The target is a cupin domain-containing protein from Actinomycetes, annotated as an (S)-ureidoglycine aminohydrolase. Its binding site lies mostly on β-strands and combines aromatic side chains, prolines and the N-terminal segment.

Target sequence: MVGDKAVGEVHWVRTTAADEGKTLFIGLWRSDEQTFPYPFNQDETIHVLEGELLVEYPSGEKVTFVAGDIASFTKGTTTTWTVVKPFKKLFVISD

Starting nanobody: EVQLVESGGGLVQAGGSLRLSCVASGIPLRFFNMAWYRQPPGNERDWVATIAGDITVYADSVKGRFTVSRDNAKNTLYLQMNSLEPEDTATYYCWDYHNAIWGQGTLVTVSS

Structure prediction before any mutation:
């Protein structure tokens, strides 16, 4: 029984930090409904496996992602995430 | 395996200051987004502040009073709380965005 009160969970697939300052993190991540800021200090690519995510960009543009969608976010972007339905993603974070 | 441990809470008079710490083990903090949340007595957890690299974001209720920071060598997240008000009374938690884990919390009580 892990994280009964946790908002989300992660299962790491790869956590390599390169000697030259390059990193690569790959994992499965889930979260129940919540709204929170999501700044990107690294490029992140996601494949949505379950649920529904609303992303608001600095421009005010709002985009909804659902299972099957693939999205990529550029380092330096600060978004707001709203998990609309219990959400699961495969994510890749890289430098 | 991965753990976050908060400390630094206590009783403080209104107008006072406290510095909270969150020590991480099992992961290097520098790679991940980190946040502070707080749970007032009898209420749900509210987001307080987020740090990602050099980016910091604050809830409106704490802007100008709280500062989140990180010491990568100590693998520690900090929350400097100034000009504390009774409404800041809560258990404060740190949270790692990508590991999706919470600490056990540290209680801050602000008296009039």

Residues are numbered sequentially along each chain, not by an antibody scheme. All structures and outcomes were computed, and no affinity was measured. Each variant was built on and compared with the incumbent, the best design up to that point.

## Variant 1: position 95

Changing Trp95 to Val in CDR3 gave a variant that ranked lower. The tryptophan had only grazed target Phe36, yet the variant could not be placed reliably on the target. So marginal a contact does not explain the loss.

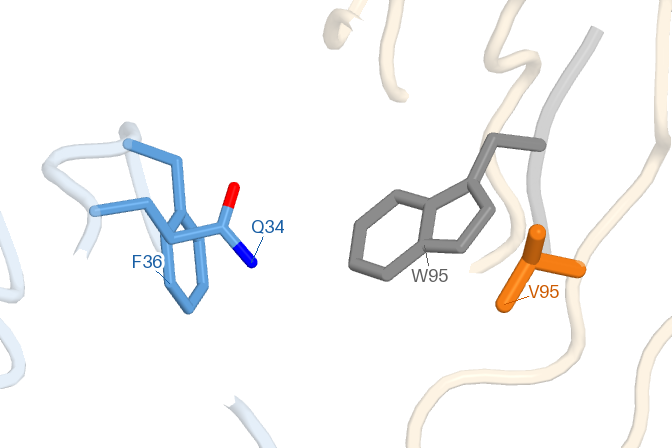
Trp95 to Val near target Gln34 and Phe36, with the old side chain gray, the new one orange and target residues blue. Throughout, dashed lines are the polar contacts of just the one model drawn; the text follows the consensus of the predictions, so the two can differ.

## Variant 2: position 98

His98 to Trp, in CDR3, was computed to be strongly unfavorable. The histidine had rested against target Trp12, Tyr38, Phe91 and Ile93 and hydrogen-bonded to Tyr38 and Glu44. No dependable binding mode remained, perhaps because the fused rings of tryptophan fit this partly polar pocket poorly.

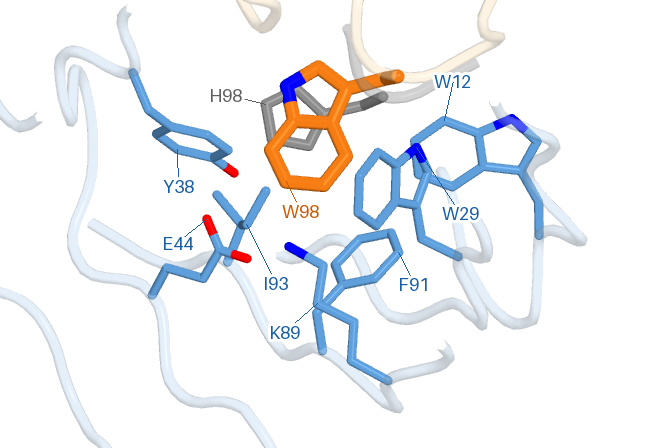
His98 to Trp among target Trp12, Tyr38, Glu44 and Phe91.

## Variant 3: positions 54 and 97

Asp54 to Gly in CDR2, with Tyr97 to Thr in CDR3, ranked far lower. Asp54 had no persistent contact, whereas Tyr97 lay against target Phe36, Pro37 and Tyr38 and hydrogen-bonded to Trp29 and the Pro37 backbone. The variant's placement was uncertain. Loss of the ring is the likelier cause, although neither change was tested alone.

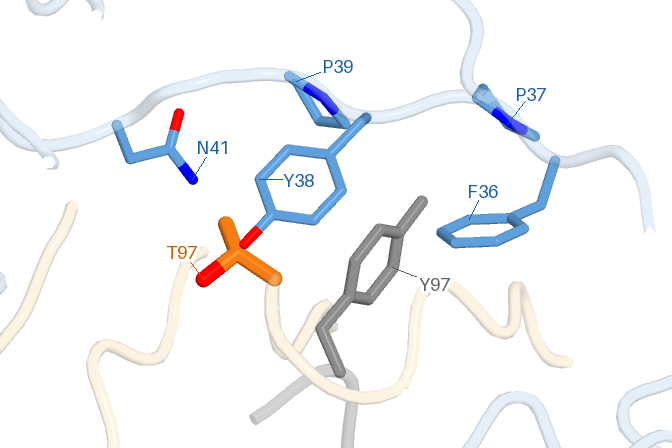
Tyr97 to Thr beside target Phe36, Pro37 and Tyr38.

## Variant 4: position 50

With Thr50 to Glu in CDR2, the nanobody was expected to be a much weaker binder. Threonine had sat against target Pro39, and the variant found no convincing orientation. A longer, charged side chain is probably costly to bury against a nonpolar proline ring.

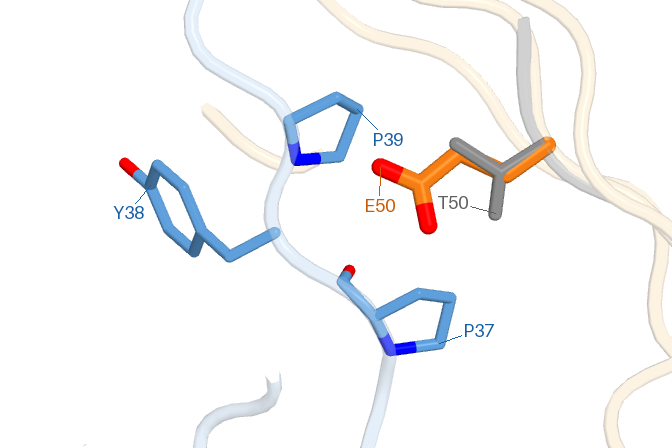
Thr50 to Glu near target Pro37 and Pro39, with the variant laid onto the earlier design's pose.

## Variant 5: positions 33 and 98

Combining Asn33 to Val in CDR1 with His98 to Arg was computed to be highly unfavorable. Asn33 had touched target Pro39 and hydrogen-bonded to its backbone, which a valine side chain cannot do. Arginine brought a long, charged group to the largely aromatic pocket. Either could explain why no reliable complex emerged.

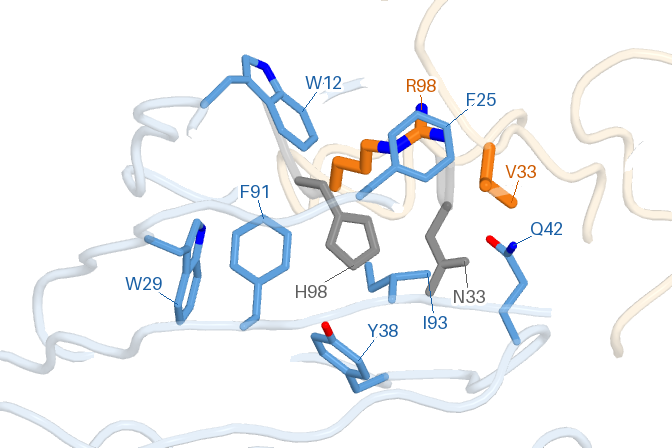
Asn33 to Val and His98 to Arg, with target Trp12, Phe25, Tyr38 and Phe91.

## Variant 6: position 98

His98 to Glu left the ranking about the same, and the incumbent stayed. Glutamate kept only the contact with target Trp12, losing the histidine's hydrogen bonds and other packing, while binder Phe31 gained a contact with target Ala18. The contacts do not readily explain why this cost so little.

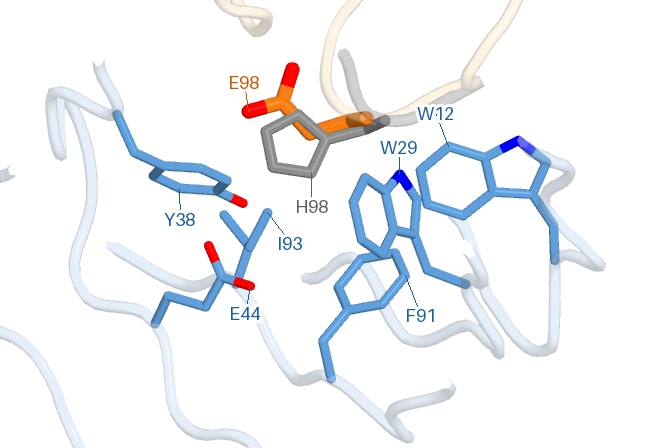
His98 to Glu near target Trp12, Tyr38 and Glu44.

## Variant 7: position 99

The variant carrying Asn99 to Asp in CDR3 ranked lower. Asparagine had both touched and hydrogen-bonded to target Trp12, and the variant had no well-defined placement. Because the two side chains are similar in shape, the negative charge or the lost amide donor may have been responsible.

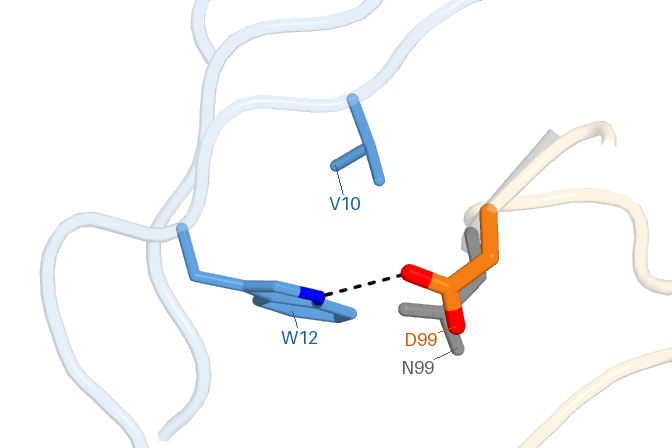
Asn99 to Asp beside target Val10 and Trp12.

## Variant 8: positions 33 and 99

Asn33 to Tyr together with Asn99 to Met ranked far below the incumbent. Larger side chains replaced the amides that had hydrogen-bonded to target Pro39 and Trp12, and no trustworthy binding mode was found. Crowding is plausible, but the effect cannot be assigned to either position.

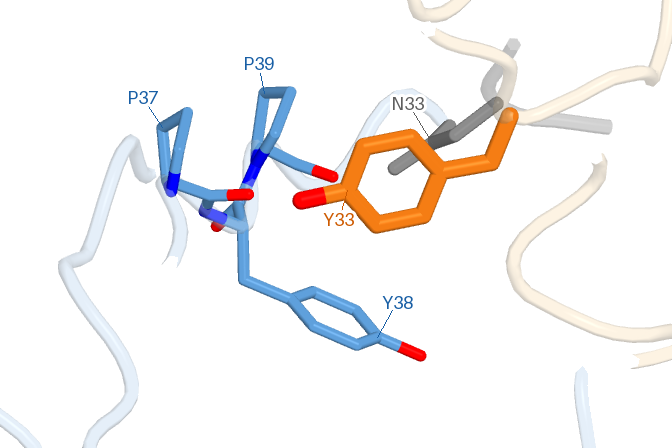
Asn33 to Tyr near target Tyr38 and Pro39, with the variant laid onto the earlier design's pose.

## Variant 9: position 31

Phe31 to Ser, in CDR1, was expected to give a weaker binder. The phenyl ring had covered target Thr23 and Phe25, and without it the orientation became uncertain. A small, polar serine presumably could not replace that hydrophobic packing.

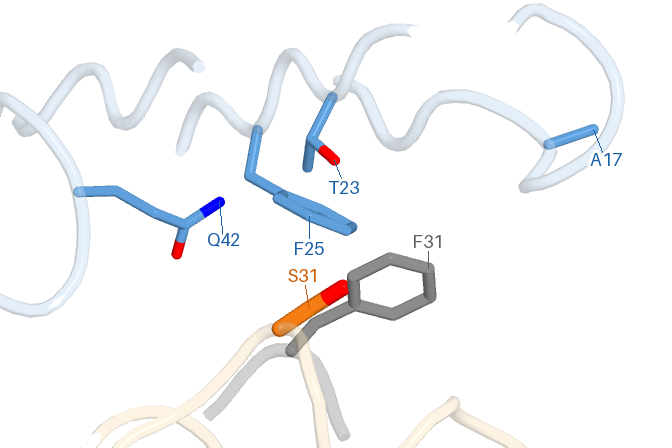
Phe31 to Ser beside target Thr23 and Phe25.

## Variant 10: position 33

Asn33 to Pro ranked higher and became the incumbent. The asparagine's contacts with target Pro39 gave way to proline packing against target Asn41. That loop residue also gained a contact with binder Ala52 and hydrogen bonds to the backbones of binder Phe31 and Gly53. Proline restricts backbone rotation and may have held CDR1 in a shape suited to this loop.

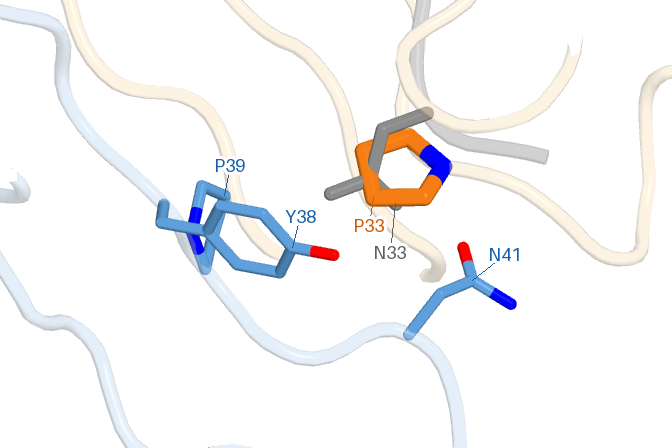
Asn33 to Pro near target Tyr38, Pro39 and Asn41.

## Variant 11: position 97

Tyr97 to Arg was computed to be strongly unfavorable. Tyrosine had spanned target Phe36 through Pro39 while hydrogen-bonding to Trp29 and the Pro37 backbone, and the arginine variant could not be positioned with confidence. This stretch of rings appears to suit a flat aromatic partner better than a flexible, charged one.

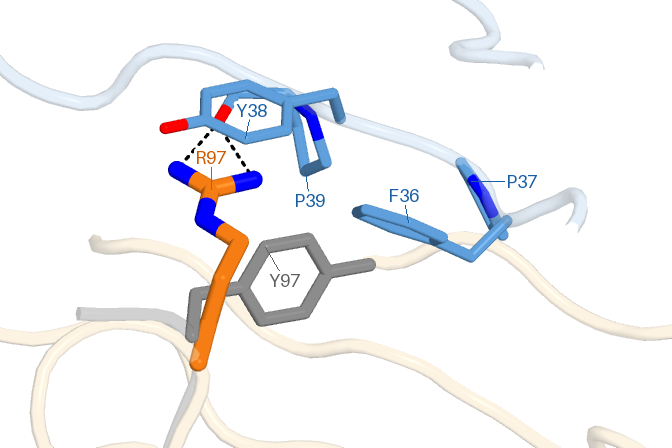
Tyr97 to Arg against target Phe36, Pro37, Tyr38 and Pro39.

## Variant 12: position 99

The ranking was essentially unchanged by Asn99 to Ser, which was not carried forward. Serine still touched target Trp12 but lacked the hydrogen bond to it, suggesting that this bond was dispensable.

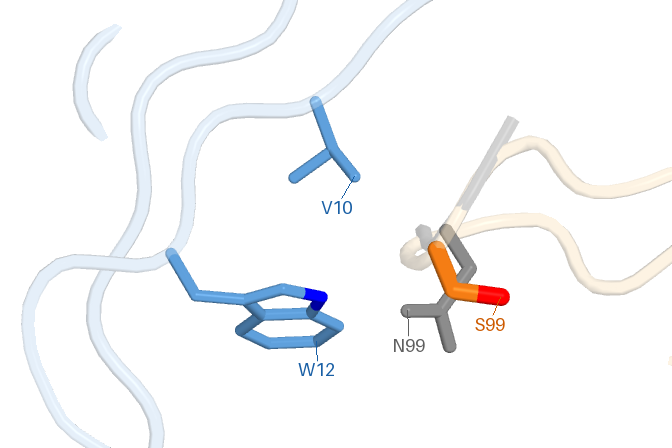
Asn99 to Ser beside target Val10 and Trp12.

## Variant 13: positions 95 and 100

Trp95 to Val paired with Ala100 to Gly, both in CDR3, ranked lower. Valine kept the contact that tryptophan now made with target Val7, and binder Tyr37 and Tyr97 also reached that residue. Alanine had packed against target Gly8 and Glu9, whereas glycine only brushed Ala6, Val7 and Gly8. Binder Phe31, Pro33 and Arg70 also lost their interactions with target Asn41. The two changes were not separated here.

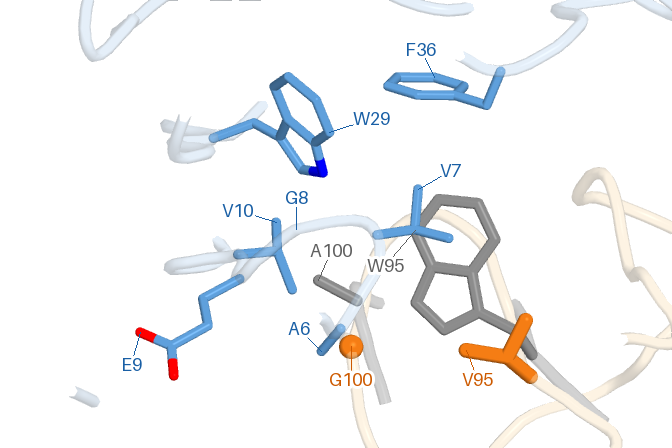
Trp95 to Val and Ala100 to Gly along target Ala6 through Val10.

## Variant 14: positions 55 and 97

Ile55 to Pro in CDR2, combined with Tyr97 to Arg, was expected to yield a far weaker binder. Isoleucine had contacted target Pro39 and Gly76, and the variant had no credible placement. Arg97 alone had already been strongly unfavorable, so the result said little about Pro55.

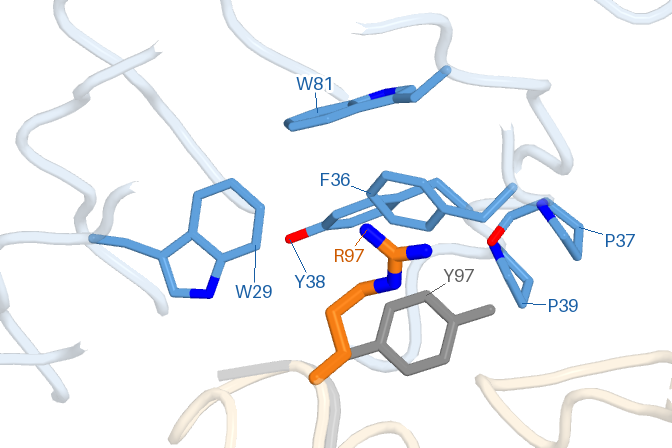
Tyr97 to Arg near target Trp29, Phe36 and Tyr38, with the variant laid onto the earlier design's pose.

## Variant 15: positions 95 and 98

Trp95 to Val with His98 to Tyr was computed to be favorable, and both entered the incumbent. Tyrosine retained the histidine's hydrogen bonds to target Tyr38 and Glu44 and its packing on Tyr38, Phe91 and Ile93. It gave up packing on Trp12 and Glu44 but reached Val10 and Trp29, hydrogen-bonded to Lys89 and paired its backbone with that of Val10. A ring tipped with a hydroxyl plausibly suits a pocket with aromatic walls and polar groups.

Position 95 shifted from target Val7 to Ala6, while binder Tyr37 and Tyr97 gained contact with Val7. Binder Pro33 and Gly53 lost their interactions with target Asn41, and the Phe31 backbone bond moved from Asn41 to Gln42. Tyr98 was never tested alone, so the gain belongs to the pair.

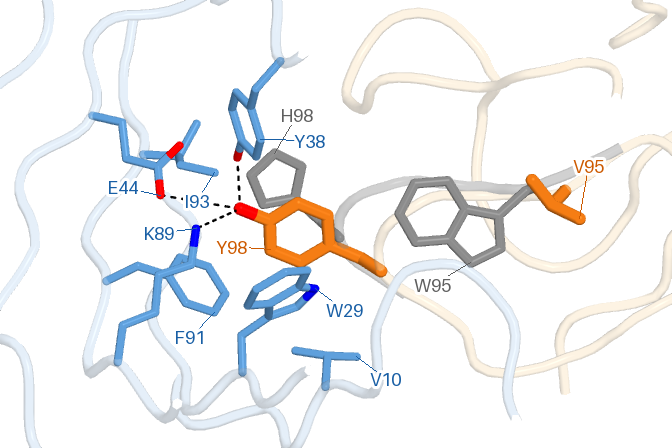
Trp95 to Val and His98 to Tyr, with target Val10, Trp29, Tyr38, Glu44 and Lys89.

## Variant 16: position 100

On its own, Ala100 to Gly ranked below the incumbent. Glycine kept the backbone hydrogen bond to target Gly8 and added one to Ala6, but lost alanine's packing on Lys5 and Glu9. The missing methyl group, or greater loop flexibility, may have outweighed the added bond.

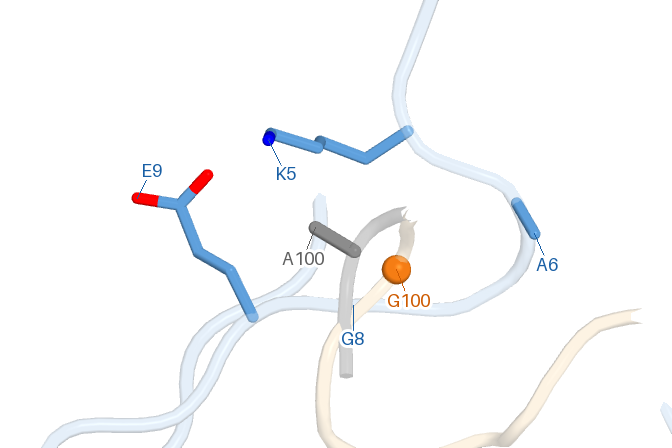
Ala100 to Gly beside target Lys5, Ala6, Gly8 and Glu9.

## Variant 17: position 99

In this background, Asn99 to Ser was expected to give a stronger binder, and it was retained. Asparagine now only skimmed target Gly8, Val10 and Trp12, and serine skimmed just Gly8. Binder Tyr98 lost its packing on target Tyr38 and its hydrogen bond to Glu44. These contacts do not explain the gain, but the earlier neutral result suggests that the change depended on its neighbors.

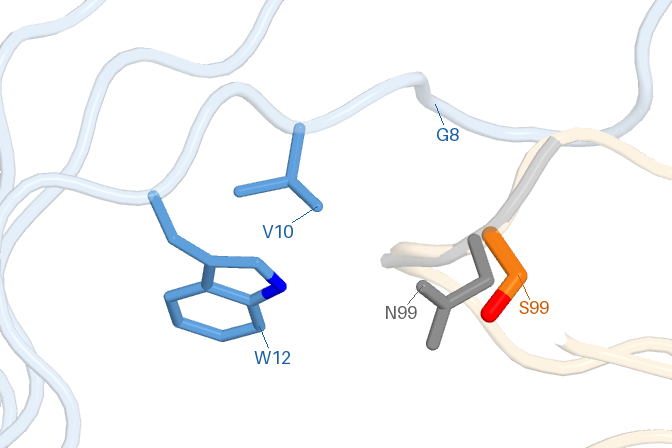
Asn99 to Ser near target Gly8, Val10 and Trp12.

## Final design and target preferences

Variant 17 was the best design overall. It carried Asn33 to Pro, Trp95 to Val, His98 to Tyr and Asn99 to Ser, ranked far higher than the start and had a confidently predicted interface.

Final nanobody: EVQLVESGGGLVQAGGSLRLSCVASGIPLRFFPMAWYRQPPGNERDWVATIAGDITVYADSVKGRFTVSRDNAKNTLYLQMNSLEPEDTATYYCVDYYSAIWGQGTLVTVSS

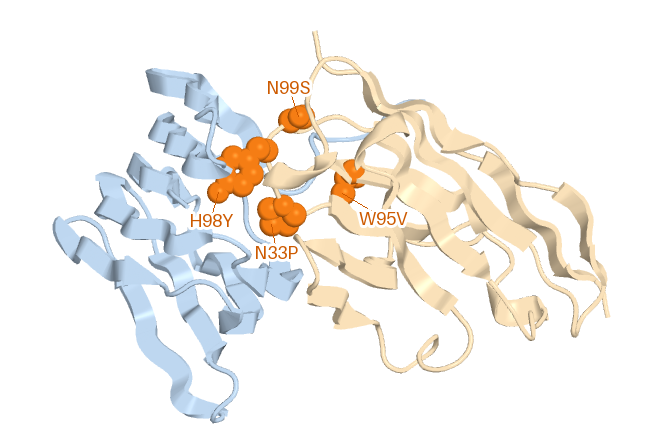
The whole final complex, with the target pale blue, the binder pale orange and side chains that differ from the start as orange spheres.

The predictions favored an interface built on binder aromatics: Phe31 over target Thr23 and Phe25, Tyr97 against target Phe36 and Tyr38, and Tyr98, introduced with Val95, against target Val10, Trp29 and Phe91. The tyrosines also supplied hydrogen bonds, from position 97 to the target's Pro37 backbone and from position 98 to its Tyr38 and Lys89. Binder Phe32 covered target Trp12, Phe25 and Ile93 but was never varied.

Around this core, the predictions favored compact, uncharged binder residues: proline at 33, threonine at 50 against target Pro37 and Pro39, serine at 99 once Val95 and Tyr98 were present, and alanine at 100. These accompanied backbone pairing between CDR3 and target Gly8 and Val10.

The computed results argued against serine at 31, glutamate at 50, arginine at 97, tryptophan at 98, aspartate at 99 and glycine at 100. Valine at 95 was favorable only in the company of Tyr98 and was unfavorable alone in the starting design.